# Nanobody mutations against a DUF3489 domain-containing protein

The surface covered by this nanobody consisted of helical segments, neighbouring loops and part of a strand, with both charged and nonpolar side chains. It belonged to a DUF3489 domain-containing protein from Hyphomicrobiales.

Target sequence: MRSVESKAERVAAAKTPVKVDEPRAERVTKQERVLTLLSRTDGASIEEMMQATDWQQHSVRGFLAGTVKRKLGFLLTSLKLDDGVRRYRIETRRAR

Starting nanobody: QVQLVETGGGLVQAGGSLRLSCVASGGTYRLVISGWFRQAPGKERDFVAGIIWIIGRAYYQDSVKGRFTISRDNAKNTVYLQMNSLKPEDTAVYYCKATLGPRGSSSDLFAVWGRGTLVTVSS

Predicted starting complex, target first:
């Protein structure tokens, strides 16, 4: 009951003569979090992807192989940076 | 506060085309991923197409590959869905979704949905 009343108060605070959509922030899916990390210039390590998703290592690796590469059709590259950590990144074939 | 507004829905005959637009406003945050989802009567909301803004990479549900094209216009904060060779099974409410975050961060992401726009494909 209290949580419903709190939600009603937030909705009521967004009043206008013409109904205006109240912004509704949602949690981002774990897939979207991994894709965001892989799209960075420096990419992401397995550990970073595990932390962003609460997945175990095998689940991260399975997602990279099964979803990112096979289902979505993205090319992944990996590179060791100066800190010795391997990072994975979505290849940007058209980027110059 | 970010808002997404879809336009371009309507009634079209099978084999026809429509272009949906989704304009993002409230530009305190950066766009990270945009996508289109659809919900047919009695079904769950299904993924249609997505695009990663920074790298411009698009990806598609298998059933729409070759018929639908997602694209983006960075200057207008707009994502498009070009729908060609439309079929009656494409009839649905189409929703725009955006994943956003603060500049310089990849961990404070949130998602916002549009209200949806109805696409009806008649035989």
């Amino acid at each position: 009951m209290r949580s419903v009343e709190s939600k009603a108060e937030r909705v009521a605070a967004a009043k206008t003569p013409v109904k205006v959509d109240e912004p509704r922030a949602e949690r981002v899916t774990k897939q979207e979090r991994v894709l965001t990390l892989l799209s960075r210039t420096d990419g992401a390590s397995i550990e970073e992807m595990m932390q962003a998703t609460d997945w175990q290592q095998h689940s991260v690796r399975g997602f990279l192989a099964g979803t990112v590469k096979r289902k979505l059709g993205f090319l992944l590259t990996s590179l060791k940076l100066d800190d010795g950590v391997r990072r994975y990144r979505i290849e940007t074939r058209r980027a110059r | 506060q970010v808002q997404l507004v879809e336009t371009g829905g309507g009634l079209v005959q099978a084999g026809g085309s429509l272009r949906l637009s989704c304009v993002a406003s409230g530009g305190t945050y950066r766009l990270v991923i945009s996508g289109w989802f659809r919900q047919a009567p009695g079904k769950e909301r299904d993924f249609v197409a997505g695009i990663i803004w920074i790298i411009g990479r698009a990806y598609y549900q298998d059933s729409v590959k070759g018929r639908f094209t997602i694209s983006r216009d960075n200057a207008k904060n707009t994502v498009y869905l070009q729908m060609n060779s439309l079929k009656p099974e494409d009839t649905a409410v189409y929703y725009c979704k955006a994943t956003l975050g603060p500049r310089g961060s990849s961990s404070d992401l949130f998602a916002v949905w549009g209200r949806g726009t109805l696409v009806t494909v008649s035989s």

All structures and binding outcomes here were computed, not measured. Residues were numbered sequentially along each chain, without an antibody scheme. Each variant was made from the best design so far and compared with it, and mutations were kept only where stated.

1. When introduced into the starting binder, Ile33→Lys, Ala58→Tyr and Thr99→His greatly impaired predicted binding. Ile33, in the binding loop CDR1, had rested against target Glu32, and Thr99 in CDR3 against target Val28, while Ala58 in CDR2 had only grazed target Phe74. The variant could not be placed reliably, leaving its contacts unknown.

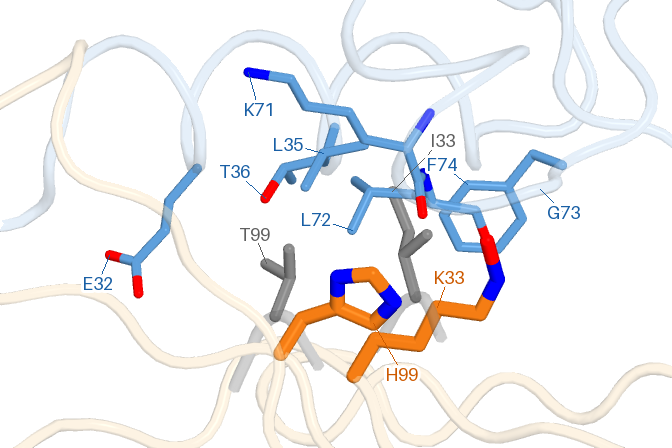
Ile33→Lys and Thr99→His, with old side chains gray, new ones orange, and target residues including Glu32, Leu35 and Thr36 blue. Throughout, dashed lines are the polar contacts of just the one model drawn; a bond that most other predictions lack is treated as absent in the text.

2. Under Tyr59→Arg, Lys97→Glu, Ser106→Ile and Leu109→Gly, the modelled interface became far weaker. Tyr59 in CDR2 had covered target Leu72 and Phe74. In CDR3, Lys97 had formed a salt bridge with target Glu32, Ser106 had hydrogen-bonded to target Arg40, and Leu109 had touched target Val28 and Thr36. No dependable complex emerged, possibly owing to charge repulsion and lost nonpolar surface.

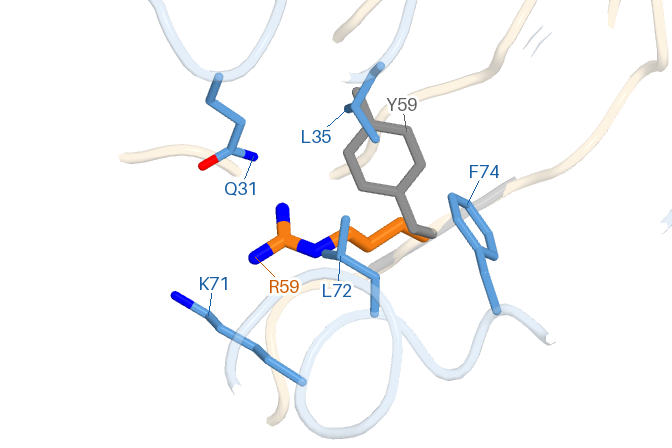
Tyr59→Arg, overlaid on the earlier pose near target Leu35, Leu72 and Phe74.

3. Given Ile33→Thr, Tyr59→Ser, Ser106→Leu and Val112→Ser, expected binding was sharply diminished. The binder's position became uncertain. Serine probably could not replace the aromatic ring against target Leu72 and Phe74, and a leucine side chain could not hydrogen-bond to target Arg40. Val112 in CDR3 had hardly reached target Arg24.

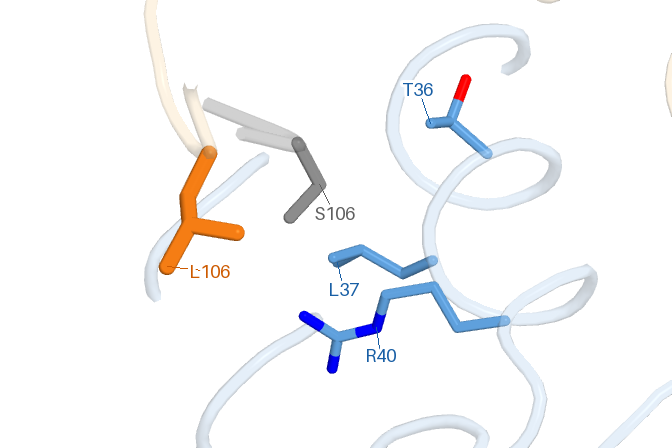
Ser106→Leu, overlaid on the earlier pose near target Thr36, Leu37 and Arg40.

4. As for Ile52→Leu, Ala58→Ile, Lys97→Tyr and Thr99→Trp, the binder was predicted to bind far worse. Ile52 in CDR2 had nestled against target Leu35 and Phe74. Tyrosine removed the charge that paired with target Glu32, and tryptophan may have crowded target Val28, but there was no trustworthy structure in which to check either explanation.

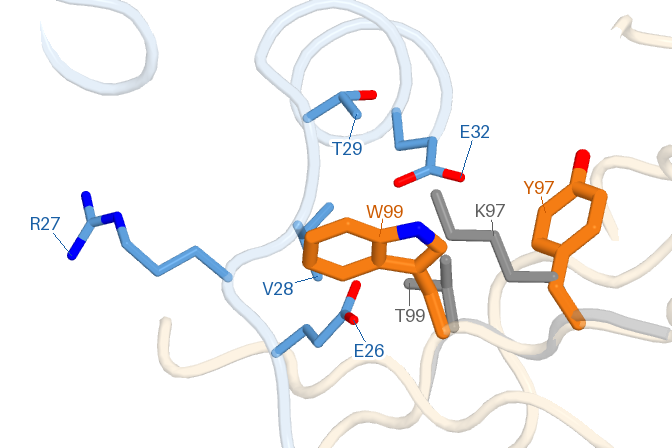
Thr99→Trp and Lys97→Tyr, overlaid on the earlier pose near target Arg27, Val28 and Glu32.

5. With Tyr59→Arg, Ala111→Glu and Val112→Thr, the binder fell far below the best design so far in computed binding. Ala111 in CDR3 had shared a backbone hydrogen bond with target Glu26, so the new glutamate risked bringing like charges together. As in the other variants lacking Tyr59, no reliable placement was found, although that residue was never mutated alone.

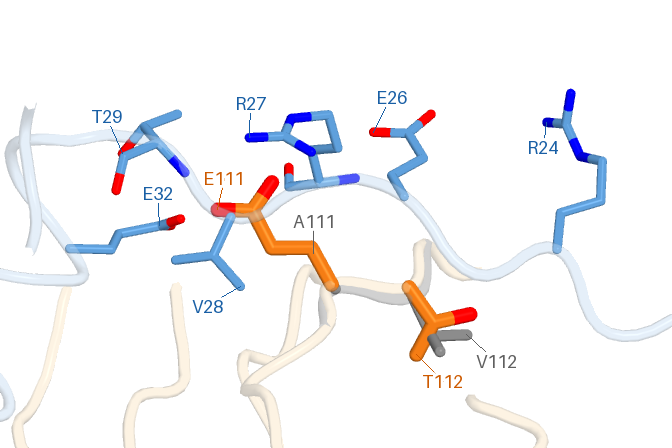
Ala111→Glu and Val112→Thr, overlaid on the earlier pose near target Arg24, Glu26 and Arg27.

6. Next came Val32→Ile, Ile55→Pro and Thr99→Val, and predicted binding worsened greatly. Binder residue 32, in CDR1, still touched target Thr36, and Val99 reached target Glu32 as well as Val28. Pro55 in CDR2 retained contact with target Ile90 and Thr92 but lost Ser39. The binder shifted, and its Arg57 lost a hydrogen bond to the backbone of target Glu91. Proline's rigid ring may have distorted CDR2.

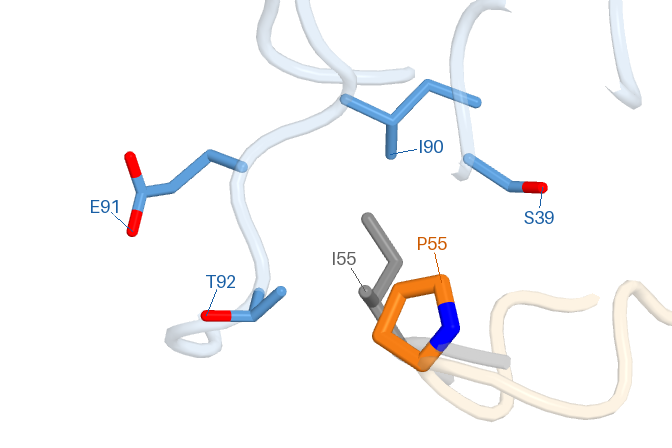
Ile55→Pro beside target Ser39, Ile90, Glu91 and Thr92.

7. When introduced alone, Pro102→Leu impaired predicted binding. Neither residue at this CDR3 position touched the target consistently, so direct contacts did not explain the loss. The binder moved, perhaps because proline had helped to shape the loop.

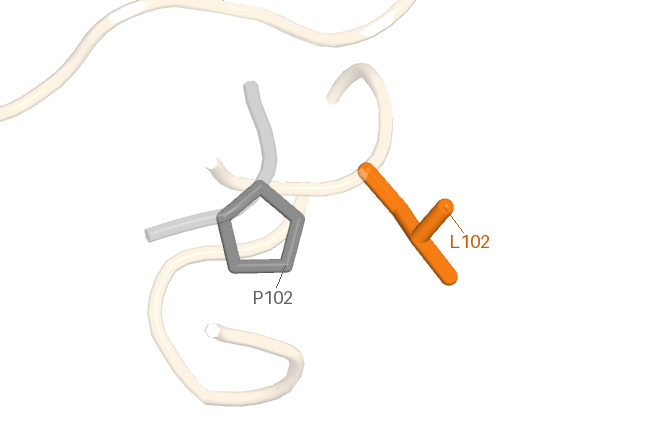
Pro102→Leu, with no target residue close enough to show.

8. Under Ser34→Gly, Arg57→Leu and Thr99→Val, the modelled interface became stronger, and all three were kept. The binder repositioned, with Leu57 in CDR2 remaining against target Phe74 but lacking arginine's hydrogen bond to target Glu91. Val99 again touched target Val28 and Glu32, while residue 34 in CDR1 made no lasting contact before or after. Nonpolar side chains plausibly suited Phe74 and Val28, but no single mutation could be credited, and Val99 had also appeared in the much poorer variant 6.

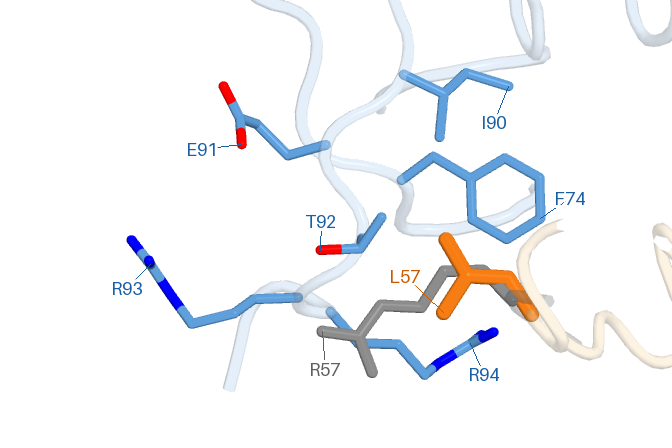
Arg57→Leu near target Phe74, Glu91 and Thr92.

9. Given Val32→Thr, expected binding improved, and the mutation was kept. Threonine, similar to valine in shape but bearing a hydroxyl, still rested on target Thr36 and may have suited that polar neighbour better. Binder Lys97 gained a hydrogen bond to the backbone of target Arg27. Meanwhile, binder Phe110 left target Ala25, and binder Ala111 and Trp113 lost their hydrogen bonds to target Glu26, suggesting that those contacts were dispensable.

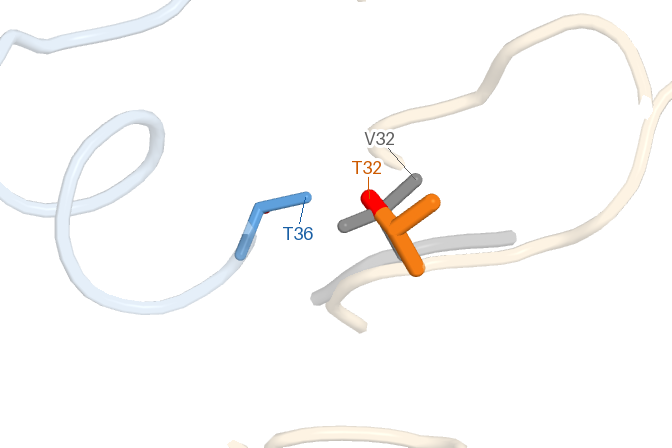
Val32→Thr beside target Thr36.

10. As for Asp108→Glu, the binder was predicted to bind about as well as before. This CDR3 side chain grew longer, kept its charge and still had no stable partner on the target. Framework residue Trp113 came to rest on target Glu26 without evident benefit.

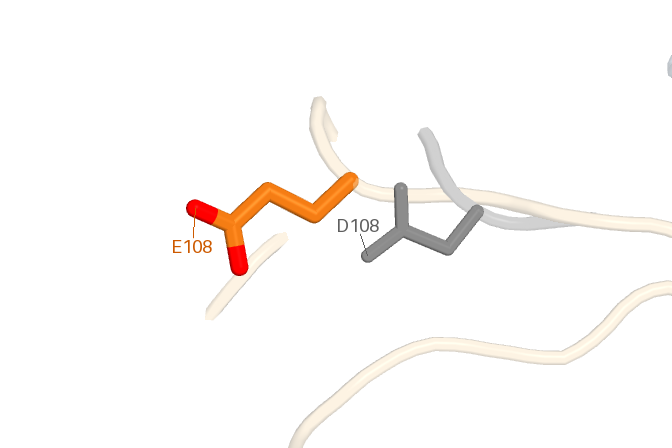
Asp108→Glu, with no target residue near enough to draw.

11. With Pro102→Leu assessed on the updated binder, computed binding matched that of the best design so far. The residue still made no consistent contact. The binder shifted, its Thr32 hydrogen-bonding to target Thr36, its Leu57 meeting target Thr92 and its Ser106 meeting target Arg40. Added contacts thus did not guarantee a gain, and the contrast with variant 7 suggested that the effect depended on the surrounding sequence.

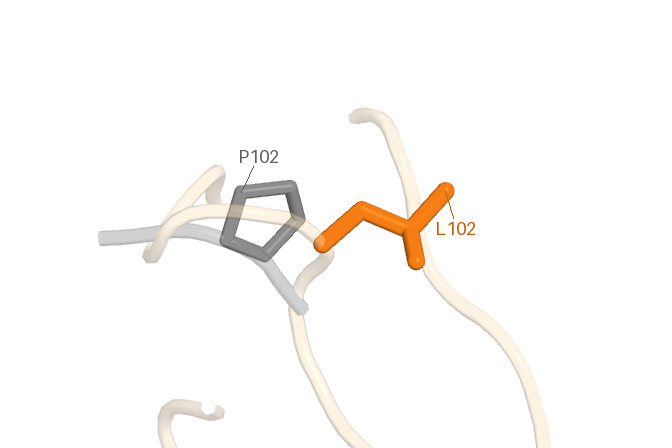
Pro102→Leu, with the old binder overlaid on the new pose and no target residue nearby.

12. The next mutation was Ala111→Ile, and predicted binding worsened. Alanine had only brushed target Arg27 and Val28, whereas isoleucine pressed against both and against Glu26. Binder Trp113 regained its hydrogen bond to target Glu26, but binder Lys97 lost its bond to the backbone of target Arg27. The added bulk may have displaced a more useful interaction.

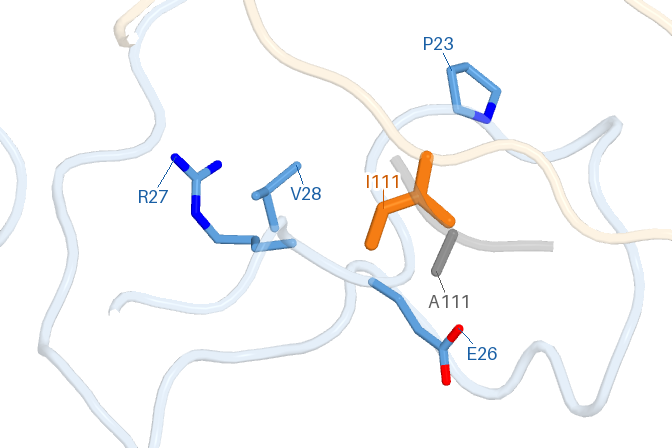
Ala111→Ile near target Glu26, Arg27 and Val28.

13. When introduced together, Ile33→Leu, Ile54→Ser, Ile55→Leu and Ser107→Thr improved predicted binding, and all four were kept. Binder Leu33 stayed against target Glu32. In CDR2, Ser54 largely withdrew from target Ser39, and Leu55 touched target Ser39 and Ile90 but no longer Thr92. The binder shifted and its Ile52 left target Leu35, while in CDR3 Ser106 settled against target Arg40. Thr107 made a backbone hydrogen bond to target Arg33, which serine had scarcely reached. Closer CDR3 engagement may have outweighed the losses, but individual contributions remained unresolved.

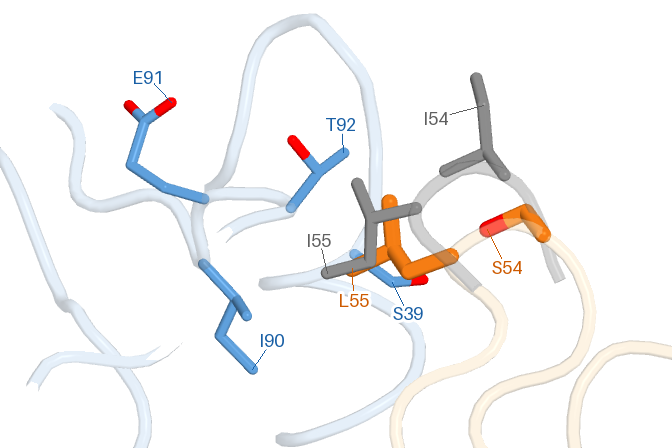
Ile55→Leu and Ile54→Ser near target Ser39, Ile90 and Thr92.

14. Under Ala58→Ser, the modelled interface became neither stronger nor weaker. Both residues hydrogen-bonded to target Arg94 through their backbone, which probably explained why a side-chain hydroxyl mattered little.

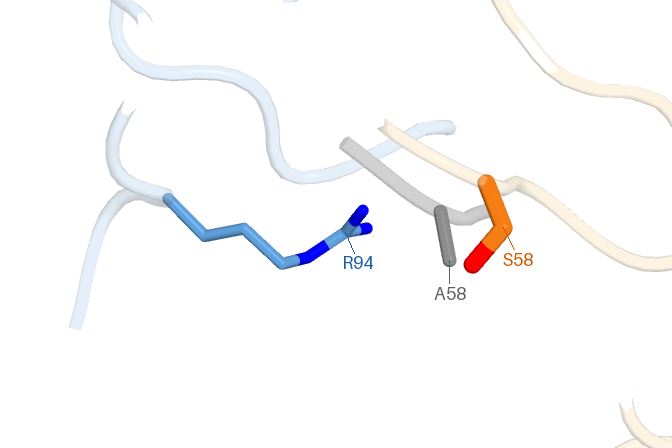
Ala58→Ser beside target Arg94.

15. Given Tyr29→Val, expected binding was essentially unaltered. Neither side chain at this CDR1 position engaged the target steadily, so the ring appeared unnecessary. A new contact between binder Leu57 and target Arg94 brought no clear advantage.

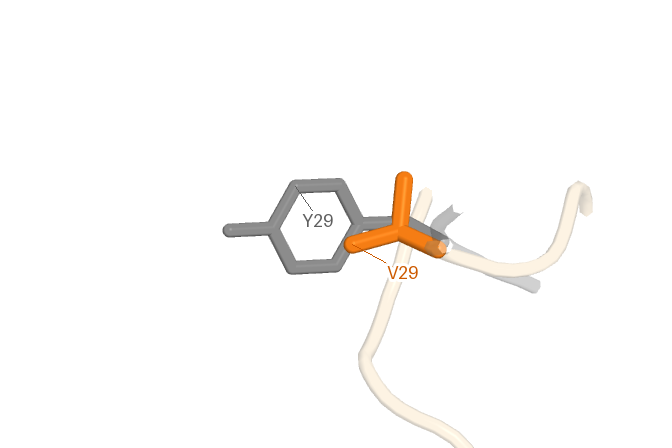
Tyr29→Val, with the old binder overlaid on the new pose and no target residue nearby.

16. As for Tyr29→Phe, Leu57→Ile and Arg103→Gly, the binder was predicted to bind worse. Binder residues 29 and 103 had no lasting contacts in either form, and Ile57 touched target Phe74 and Thr92 as leucine had. However, the binder moved, its Ser106 leaving target Arg40 and its Thr107 losing the bond to target Arg33. Glycine may have loosened CDR3, or isoleucine's different branching may have tilted the binder.

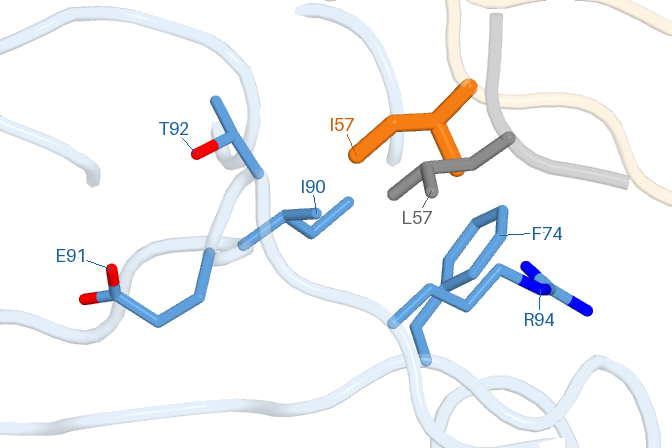
Leu57→Ile near target Phe74, Thr92 and Arg94.

The best design overall was variant 13, with a confidently modelled interface and far better predicted binding than the start. It carried Val32→Thr, Ile33→Leu, Ser34→Gly, Ile54→Ser, Ile55→Leu, Arg57→Leu, Thr99→Val and Ser107→Thr.

Final nanobody: QVQLVETGGGLVQAGGSLRLSCVASGGTYRLTLGGWFRQAPGKERDFVAGIIWSLGLAYYQDSVKGRFTISRDNAKNTVYLQMNSLKPEDTAVYYCKAVLGPRGSSTDLFAVWGRGTLVTVSS

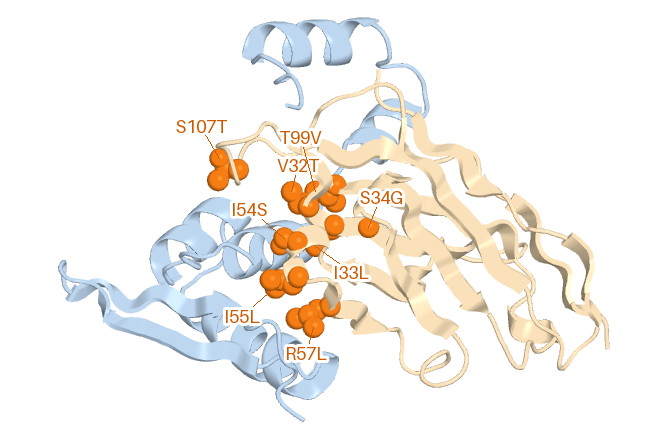
The final complex, with the target pale blue, the binder pale orange and side chains that differ from the start as orange spheres.

The predictions favored a largely nonpolar CDR2 face, with Ile52, Leu57 and aromatic Tyr59 around target Phe74, Tyr59 also covering target Leu35 and Leu72, and Leu55 against target Ser39 and Ile90. They favored aliphatic Val99 and Leu109 on target Val28, and Leu33 and positively charged Lys97 at target Glu32. Small residues completed the interface: Ala58, Ser106 and Thr107 met target Arg94, Arg40 and Arg33, respectively, and polar Thr32 met target Thr36. Only Thr32 was shown to improve the prediction on its own.

The predictions disfavored bulky isoleucine at binder position 111. Less certainly, because these mutations came in groups, they argued against replacing Tyr59, removing the positive charge at 97, placing large rings at 99 or introducing proline at 55.